The target is a tautomerase family protein from Parvibium lacunae, possibly a single domain of it, and the site is a largely helical surface where charged residues mix with small and medium-sized hydrophobic ones.

Target sequence: MMMALVRVDFHESRPPDFQEKIGEIITQVMREVLKVPDAENYVIAEAHSHTAVCHQPGVLDDAQRAQIVFIQITLNQGRTTDLKQAFYAELKQRMQEQLGVSTSAIYINLVEVDRANWAFA

The binder is a nanobody (VHH) that starts as: QVQLVQSGGGLVQAGGSLRLSCAASVRLSSLIFMGWYRQAPGKQRELVADIFSDGSTEYADSGKGRFTISRDNAKNTVYLQMNRLKPEDTAVYYCHALRISPDPGLAWGQGTQVTVSS

Folding the sequences together gives this model.
């Protein structure tokens, strides 16, 4: 079982269809690179107000905060470093090409867990 | 960008066999994996089989036990042996490969038609 849970968090100024499009891209890249089947991949994508991104004053300006896309993926352990690096690069490239998201604005975190750490009804 | 050249495919009777080939423009040792997806009309591409750099393999349930992926490192070529073919295996088969850094990205072949008549 290749279960994955994805959180995508971005600024509400993104286009109205951004939520749907980014979910589709992430699902496609996870299927093709990480071999996570669509039926075992749960994606939650959410737009946030400007005040939801809390950062020290002077570190990020308003334009930078508006551009950041956070992607956190919880998945089972066991993938190699090379595969993970290829995944980050492929996902960033497709987001840039298809959505116009700057690759420097994309933050990706993989949270690797033991298979035993999942509980489903 | 890795170039992938596919060969094989064609029309075969149900119960028959075909072997697909895919030659890479780089050494197979520079790829994380190489393998096949397939796409039937009106459907999304689905995994068929992959072979990884360490020689390990993964198969989709639909072809498990009938399909075998293998490689020839000297020829930079990966093969998909498809036995006991069924009409449901009719699709365009796409070779794909994923490079090891630093130039990321999936590469795809042009596709080859496999048609299994009943």
């Amino acid at each position: 079982m290749m279960m994955a849970l994805v959180r995508v968090d971005f600024h509400e100024s993104r286009p109205p269809d951004f939520q749907e499009k980014i979910g589709e891209i992430i699902t496609q890249v996870m299927r093709e690179v990480l071999k996570v089947p669509d039926a075992e991949n749960y994606v939650i994508a959410e737009a946030h107000s400007h005040t939801a991104v809390c950062h020290q004053p002077g570190v990020l300006d308003d334009a930078q905060r508006a551009q950041i896309v956070f992607i956190q993926i919880t998945l089972n352990q066991g993938r190699t470093t090379d595969l993970k690096q290829a995944f980050y690069a492929e996902l960033k490239q497709r987001m840039q090409e298809q959505l116009g998201v700057s690759t420097s604005a994309i933050y990706i975190n993989l949270v690797e867990v033991d298979r035993a750490n999942w509980a489903f009804a | 960008q890795v170039q992938l050249v596919q060969s094989g495919g064609g029309l075969v009777q149900a119960g028959g066999s075909l072997r697909l080939s895919c030659a890479a423009s780089v050494r197979l040792s520079s790829l994380i994996f190489m393998g096949w997806y397939r796409q039937a009309p009106g459907k999304q591409r689905e995994l068929v089989a992959d072979i990884f750099s360490d020689g390990s393999t993964e198969y989709a349930d639909s072809g498990k036990g009938r399909f075998t992926i293998s490689r020839d490192n000297a020829k930079n070529t990966v093969y998909l042996q498809m036995n006991r073919l069924k009409p449901e295996d009719t699709a365009v088969y796409y070779c794909h490969a994923l490079r090891i850094s630093p130039d990321p990205g999936l590469a795809w072949g042009q596709g080859t038609q496999v048609t299994v008549s009943s």

Numbering runs sequentially along each chain and follows no antibody scheme. All structures and changes in binding described here come from computer prediction, with nothing measured at the bench.

At the outset, the binder's CDR1 rests I32 against target D82 and L83, and F33 against target V33 and K35. That lysine also forms a salt bridge with D50 in CDR2. From CDR3, L98, P104 and L106 meet target A86, A89 and E32, respectively. In the binder's framework, W108 lies against target E32, and Y37 hydrogen-bonds to the backbone of target R31. Each round mutates the template, meaning the best design so far.

What happens with I32F in CDR1 and I100T in CDR3? The design is predicted to bind more tightly and becomes the template. F32 keeps the contact with target L83 but leaves D82, while binder T100 settles against that aspartate, which isoleucine only grazed. An aromatic ring plausibly suits the leucine and a hydroxyl the acid, though the two contributions cannot be separated.

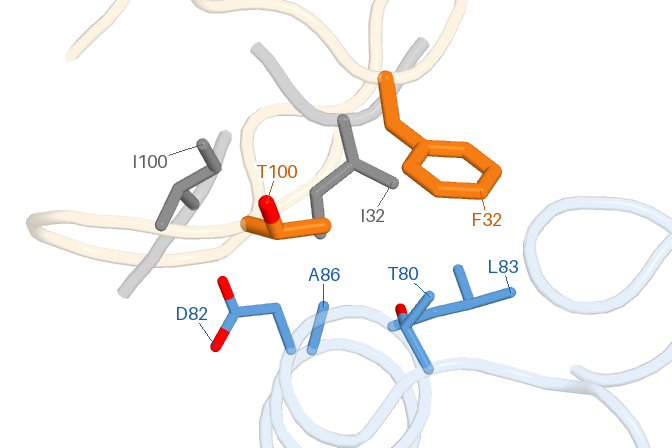
I32F and I100T near target D82 and L83, with old side chains in gray, new ones in orange and target residues in blue. In every panel, a dashed line is a polar contact in that particular model; some don't hold up in repeat predictions, and the text doesn't count them.

How does the new template respond to F33Y in CDR1 and S101D in CDR3? The variant scores far below it and has no reliable pose. Tyrosine adds a hydroxyl to a ring that lay against target V33 and K35, and aspartate brings a negative charge close to target D82. Either burying the hydroxyl or pairing like charges could be costly.

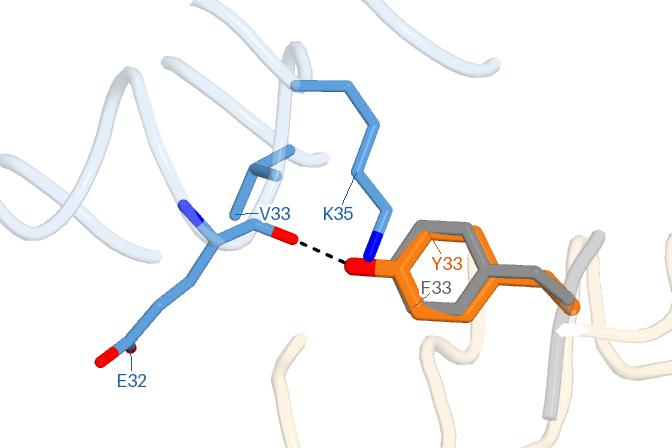
F33Y beside target E32, V33 and K35.

What about D50Q in CDR2 with L98V in CDR3? Predicted binding is much weaker, and the nanobody cannot be placed with confidence. Glutamine lacks the charge that paired with target K35, while valine has less reach than the leucine that touched target V33 and A86.

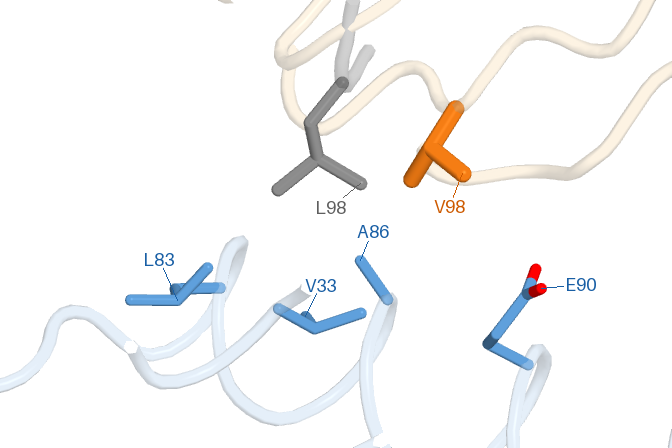
L98V among target V33, L83, A86 and E90.

How do three CDR3 mutations, L98I, R99W and S101D, fare together? They are predicted to be strongly deleterious, leaving no dependable pose. Isoleucine reshapes the side chain that met target V33 and A86. The other two positions only brushed target A86 and D82, but added bulk or charge there could also interfere.

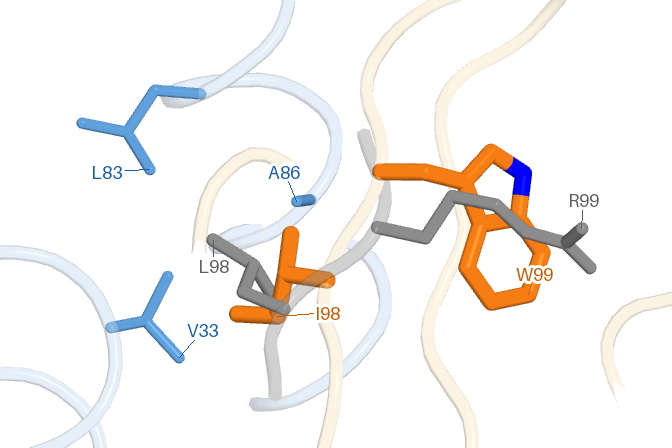
L98I and R99W with target V33, L83 and A86.

What follows from S53R in CDR2 plus D103N and G105H in CDR3? This design scores above the template and replaces it. R53 just reaches target D82, whereas N103 and H105 make no lasting contact. Binder T100 gains a hydrogen bond to target D82, although binder L98 loses touch with target V33. Adding a positive charge and removing a negative one may suit this acidic part of the target.

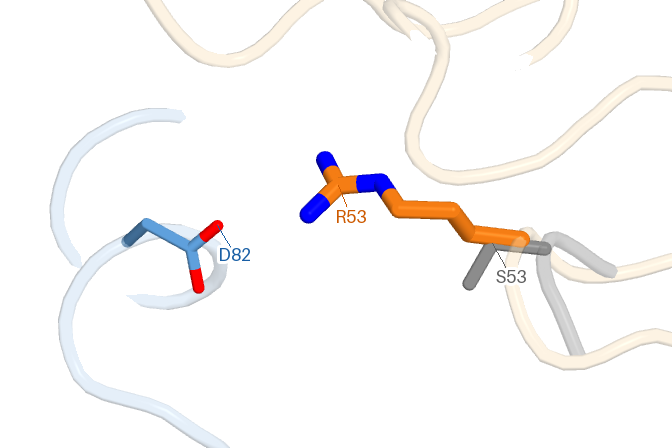
S53R alongside target D82.

Where do T100V and L106K, both in CDR3, lead? The variant is predicted to bind far more weakly, and its position on the target is uncertain. Valine resembles threonine in shape but cannot supply its side-chain hydrogen bond to target D82. Lysine replaces a leucine lying against target E90, so offering that glutamate an opposite charge is not enough to carry the pair.

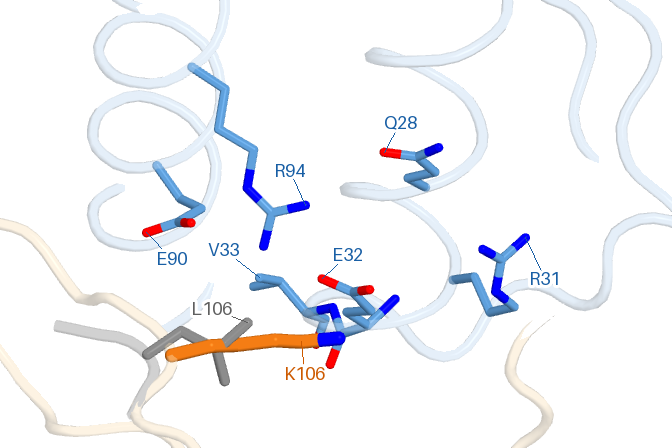
L106K, with the variant laid onto the earlier design's pose, near target E32, V33, E90 and R94.

What if CDR1 takes F32W and CDR2 takes R53V? The result scores below the template. Tryptophan keeps target L83 and trades target D82 for T80, while valine loses the arginine's light touch on D82. The hydrogen bond from binder T100 disappears too, suggesting that poorer engagement of the aspartate is part of the cost.

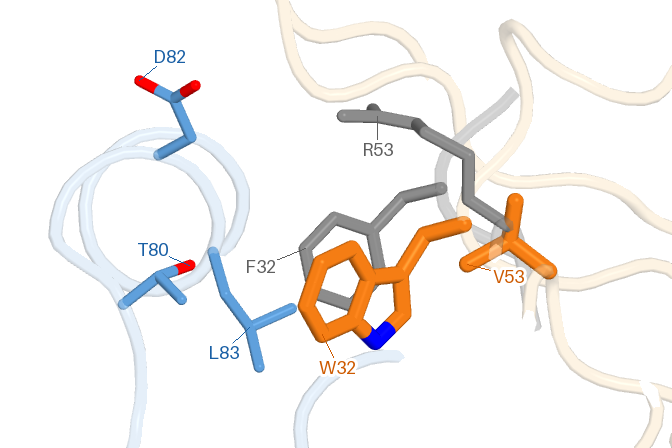
F32W and R53V near target T80, D82 and L83.

And what if F32W comes with R53H and L98F? The combination is predicted to be highly deleterious, with no trustworthy pose. It enlarges the side chains that met target L83 and A86, and swaps the arginine near target D82 for a shorter, mostly neutral residue. Crowding is one possible cause.

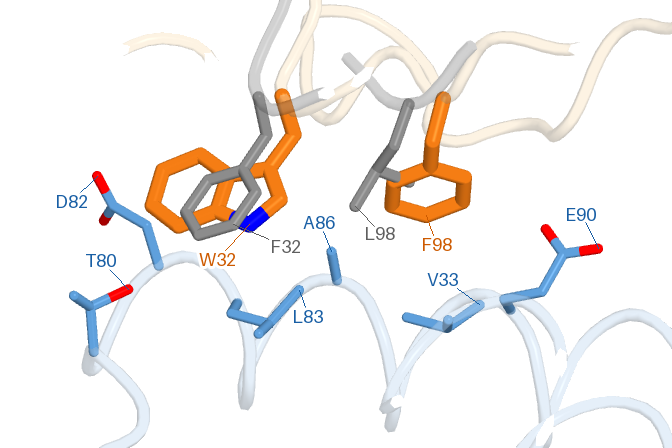
F32W and L98F with target V33, D82, L83 and A86.

What comes of F32H and F33M in CDR1 together with T100I? The design falls far below the template, and no clear binding mode emerges. Histidine is more polar than the ring against target L83, methionine replaces the flat surface against target K35, and isoleucine removes the hydroxyl bonded to target D82. Any of these could matter.

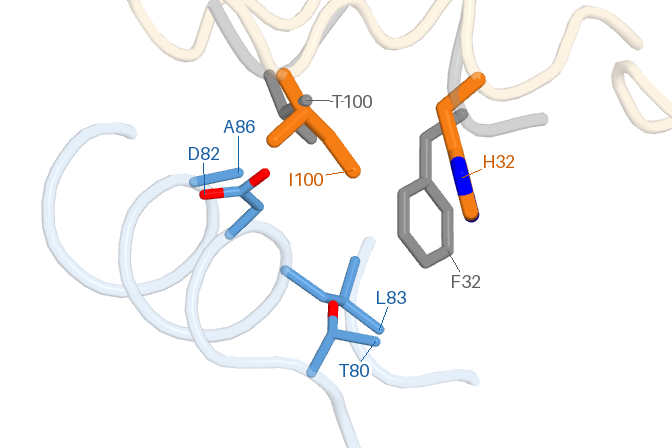
T100I and F32H around target D82, L83 and A86.

How do S30D in CDR1 and S101G in CDR3 compare with the template? They are predicted to be beneficial, and both are carried forward. Neither position holds a steady contact before or after, and binder P104 even loses target A89, so the contacts do not explain the gain. Glycine may let CDR3 bend more comfortably.

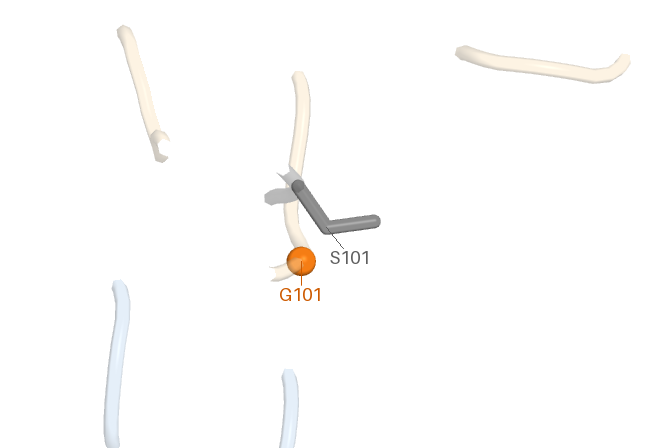
S101G, with no target residue close enough to be drawn.

What is the effect of restoring three starting residues through F32I, T100I and H105G? Predicted binding is weaker. I32 touches target D82 and L83, G105 skims target E90, and I100 only grazes the aspartate that threonine rested against. Several contacts appear elsewhere, a reminder that touching more of the target need not improve a design.

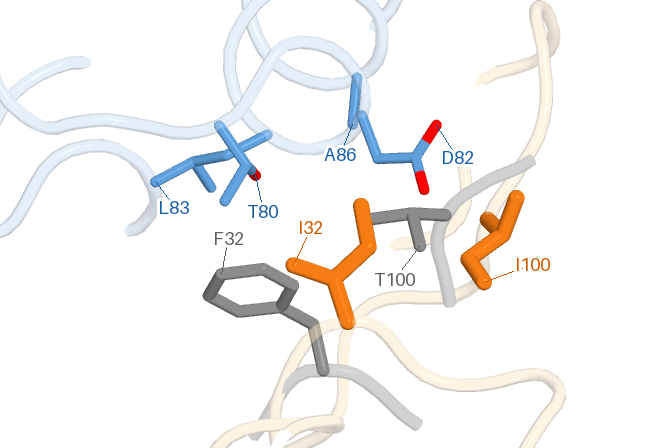
F32I and T100I beside target D82, L83 and A86.

How does F33Y in CDR1 do when paired with L98W in CDR3? The pair is predicted to be severely deleterious, and no convincing pose is found. The ring against target V33 and K35 again acquires a hydroxyl, and the leucine against target A86 gives way to the largest side chain of all. The space along that helix may be too small for it.

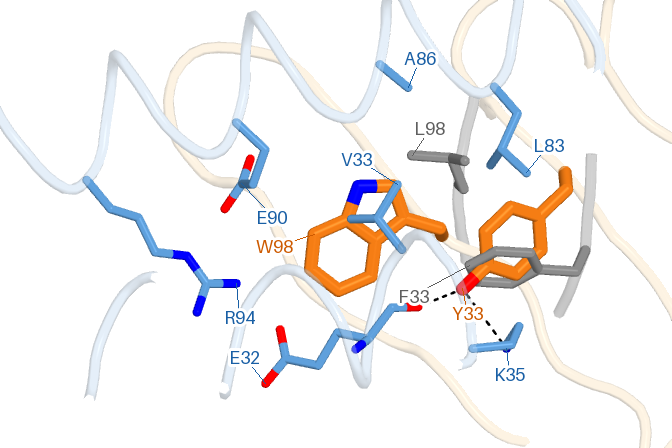
F33Y and L98W near target V33, K35, L83 and A86.

What if F32I and T100I are joined by L31I in CDR1? This variant scores far below the template. Binder position 31 makes no stable contact as leucine or isoleucine, I32 meets target D82 and L83, and I100 again hardly reaches the aspartate. Binder H96 also loses a hydrogen bond to target K35, and binder L106 leaves target E90, which suggests a wider shift across the interface.

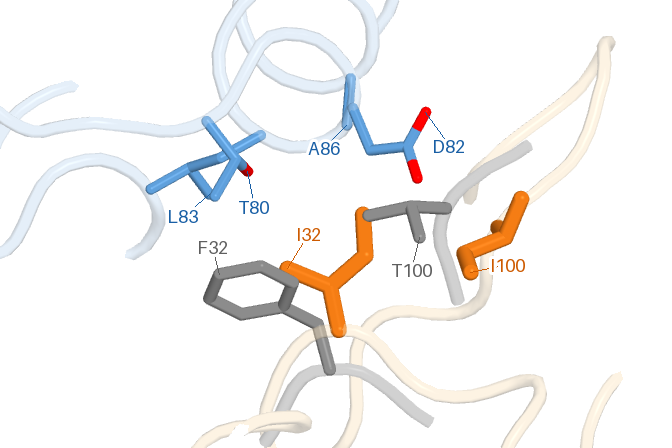
F32I and T100I with target T80, D82, L83 and A86.

What do T100F and P104A, both in CDR3, bring? The design is predicted to bind more weakly. Phenylalanine only brushes target D82 and alanine only brushes target A86, where threonine and proline sat snugly. Binder G101 gains a backbone hydrogen bond to target D82, but binder Y37 loses its bond to target R31. A nonpolar ring is probably a poor partner for the acid, and alanine offers less surface than proline.

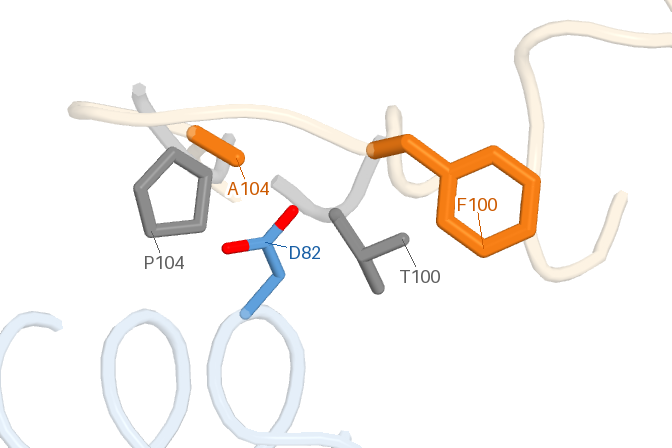
T100F and P104A, with the old binder laid onto the new pose, near target D82.

How does CDR3 take to L98V and L106F? The variant scores well below the template, a large drop. F106 spreads from target E90 onto E32 and V33, but V98 merely skims target V33, L83 and A86, where leucine rested firmly on A86. Binder T100 also comes away from target D82, and binder H96 loses its bond to target K35. Moving bulk from one position to the other may change how the loop is seated.

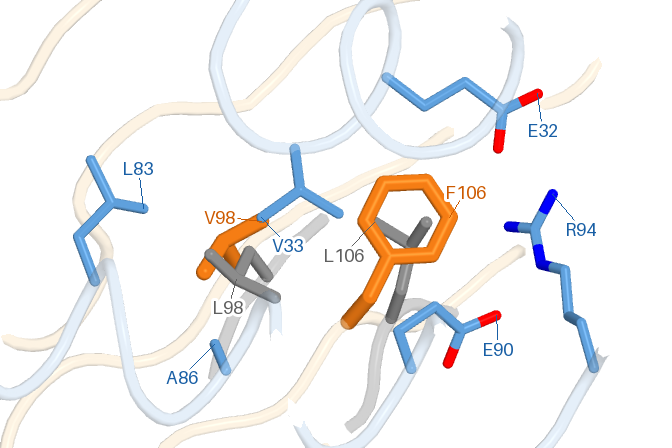
L106F and L98V among target E32, V33, A86 and E90.

What results from D50N in CDR2 with L98F in CDR3? Binding is predicted to be far weaker, and the pose is unresolved. Asparagine keeps the shape of aspartate but cannot form its salt bridge with target K35, while phenylalanine puts a rigid ring where leucine met target A86. Lost charge, added bulk or both could be responsible.

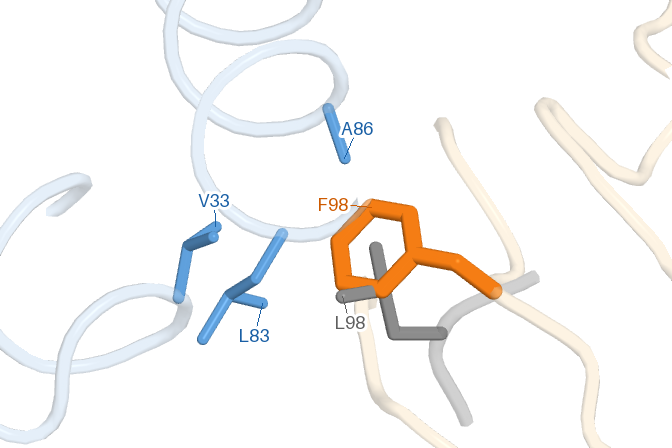
L98F beside target V33, L83 and A86.

And what of P104I and L106I in CDR3? They score far below the template, with no dependable placement on the target. The first removes the proline that lay on target A86 and probably helped shape the loop. The second moves a branch closer to the backbone in the side chain that met target E90. Both positions stay hydrophobic, so shape seems to matter here as well.

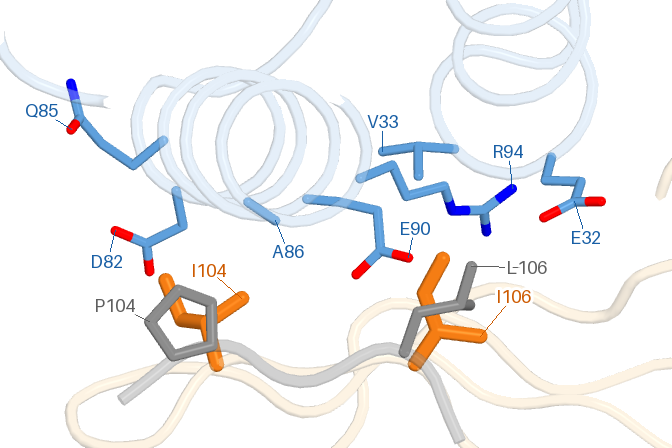
L106I and P104I near target E32, V33, A86 and E90.

What happens when L31I in CDR1 accompanies R99Y in CDR3? The design is predicted to bind more tightly and becomes the template. I31 still makes no steady contact, and Y99 only just reaches target A86, where arginine had no lasting partner. Elsewhere, binder L98, P104 and L106 pick up target V33, A89 and E32, respectively, while binder Y37 and H96 lose their hydrogen bonds. The benefit may be indirect, through a better-seated CDR3.

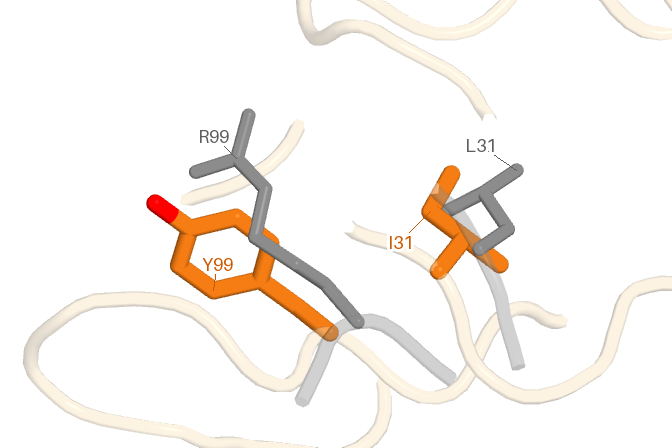
R99Y and L31I, with no target residue near enough to be drawn.

How do F32I, T100I and H105G fare on this template? They are predicted to be strongly deleterious. I32 adds target D82 to its contact with L83, I100 rests on D82 as threonine did, and G105 skims target A86 as well as E90. These small differences do not account for so large a drop, though its direction matches the earlier round with the same mutations.

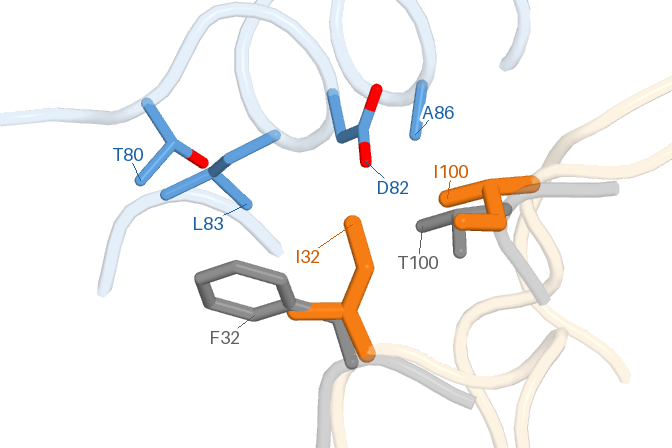
F32I and T100I around target T80, D82, L83 and A86.

The best design overall is the template made with L31I and R99Y. It carries S30D, L31I, I32F, S53R, R99Y, I100T, S101G, D103N and G105H and scores far above the starting nanobody, although its interface is predicted with only moderate confidence.

Final sequence: QVQLVQSGGGLVQAGGSLRLSCAASVRLSDIFFMGWYRQAPGKQRELVADIFRDGSTEYADSGKGRFTISRDNAKNTVYLQMNRLKPEDTAVYYCHALYTGPNPHLAWGQGTQVTVSS

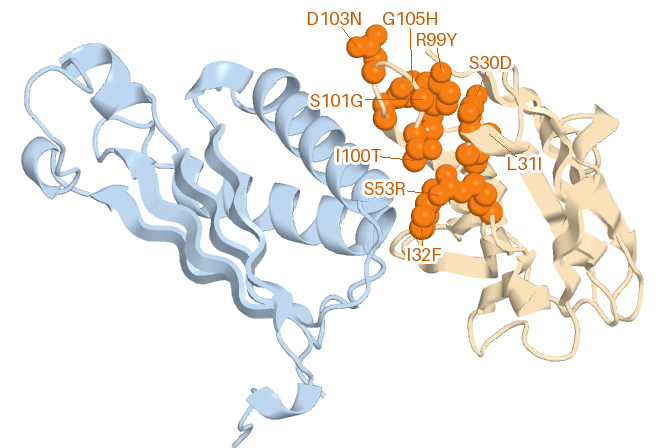
The whole final complex, with the target in pale blue, the binder in pale orange and the side chains that differ from the start as orange spheres.

What, then, does this target want from a binder? Mutations always came in groups, so each preference is an inference. The predictions favor a closely fitted hydrophobic face: phenylalanine at binder position 32 against target L83, phenylalanine at 33 against target V33 and K35, and leucine at 98 against target V33 and A86. Proline at 104 covers target A86 and A89, leucine at 106 lies on target E32 and E90 with a backbone hydrogen bond to the latter, and framework W108 also rests on target E32.

Around that face, the predictions favor matched polar partners: aspartate at binder position 50 for target K35, and, for target D82, threonine at 100 together with arginine at 53, which forms a salt bridge in the final model. They disfavor designs that neutralize binder D50, make position 100 nonpolar, put an acid at 101 near target D82, or replace either CDR1 phenylalanine or P104. Resizing or reshaping the binder's leucines at 98 and 106 is also best avoided, since every variant that changes either is predicted to bind far more weakly.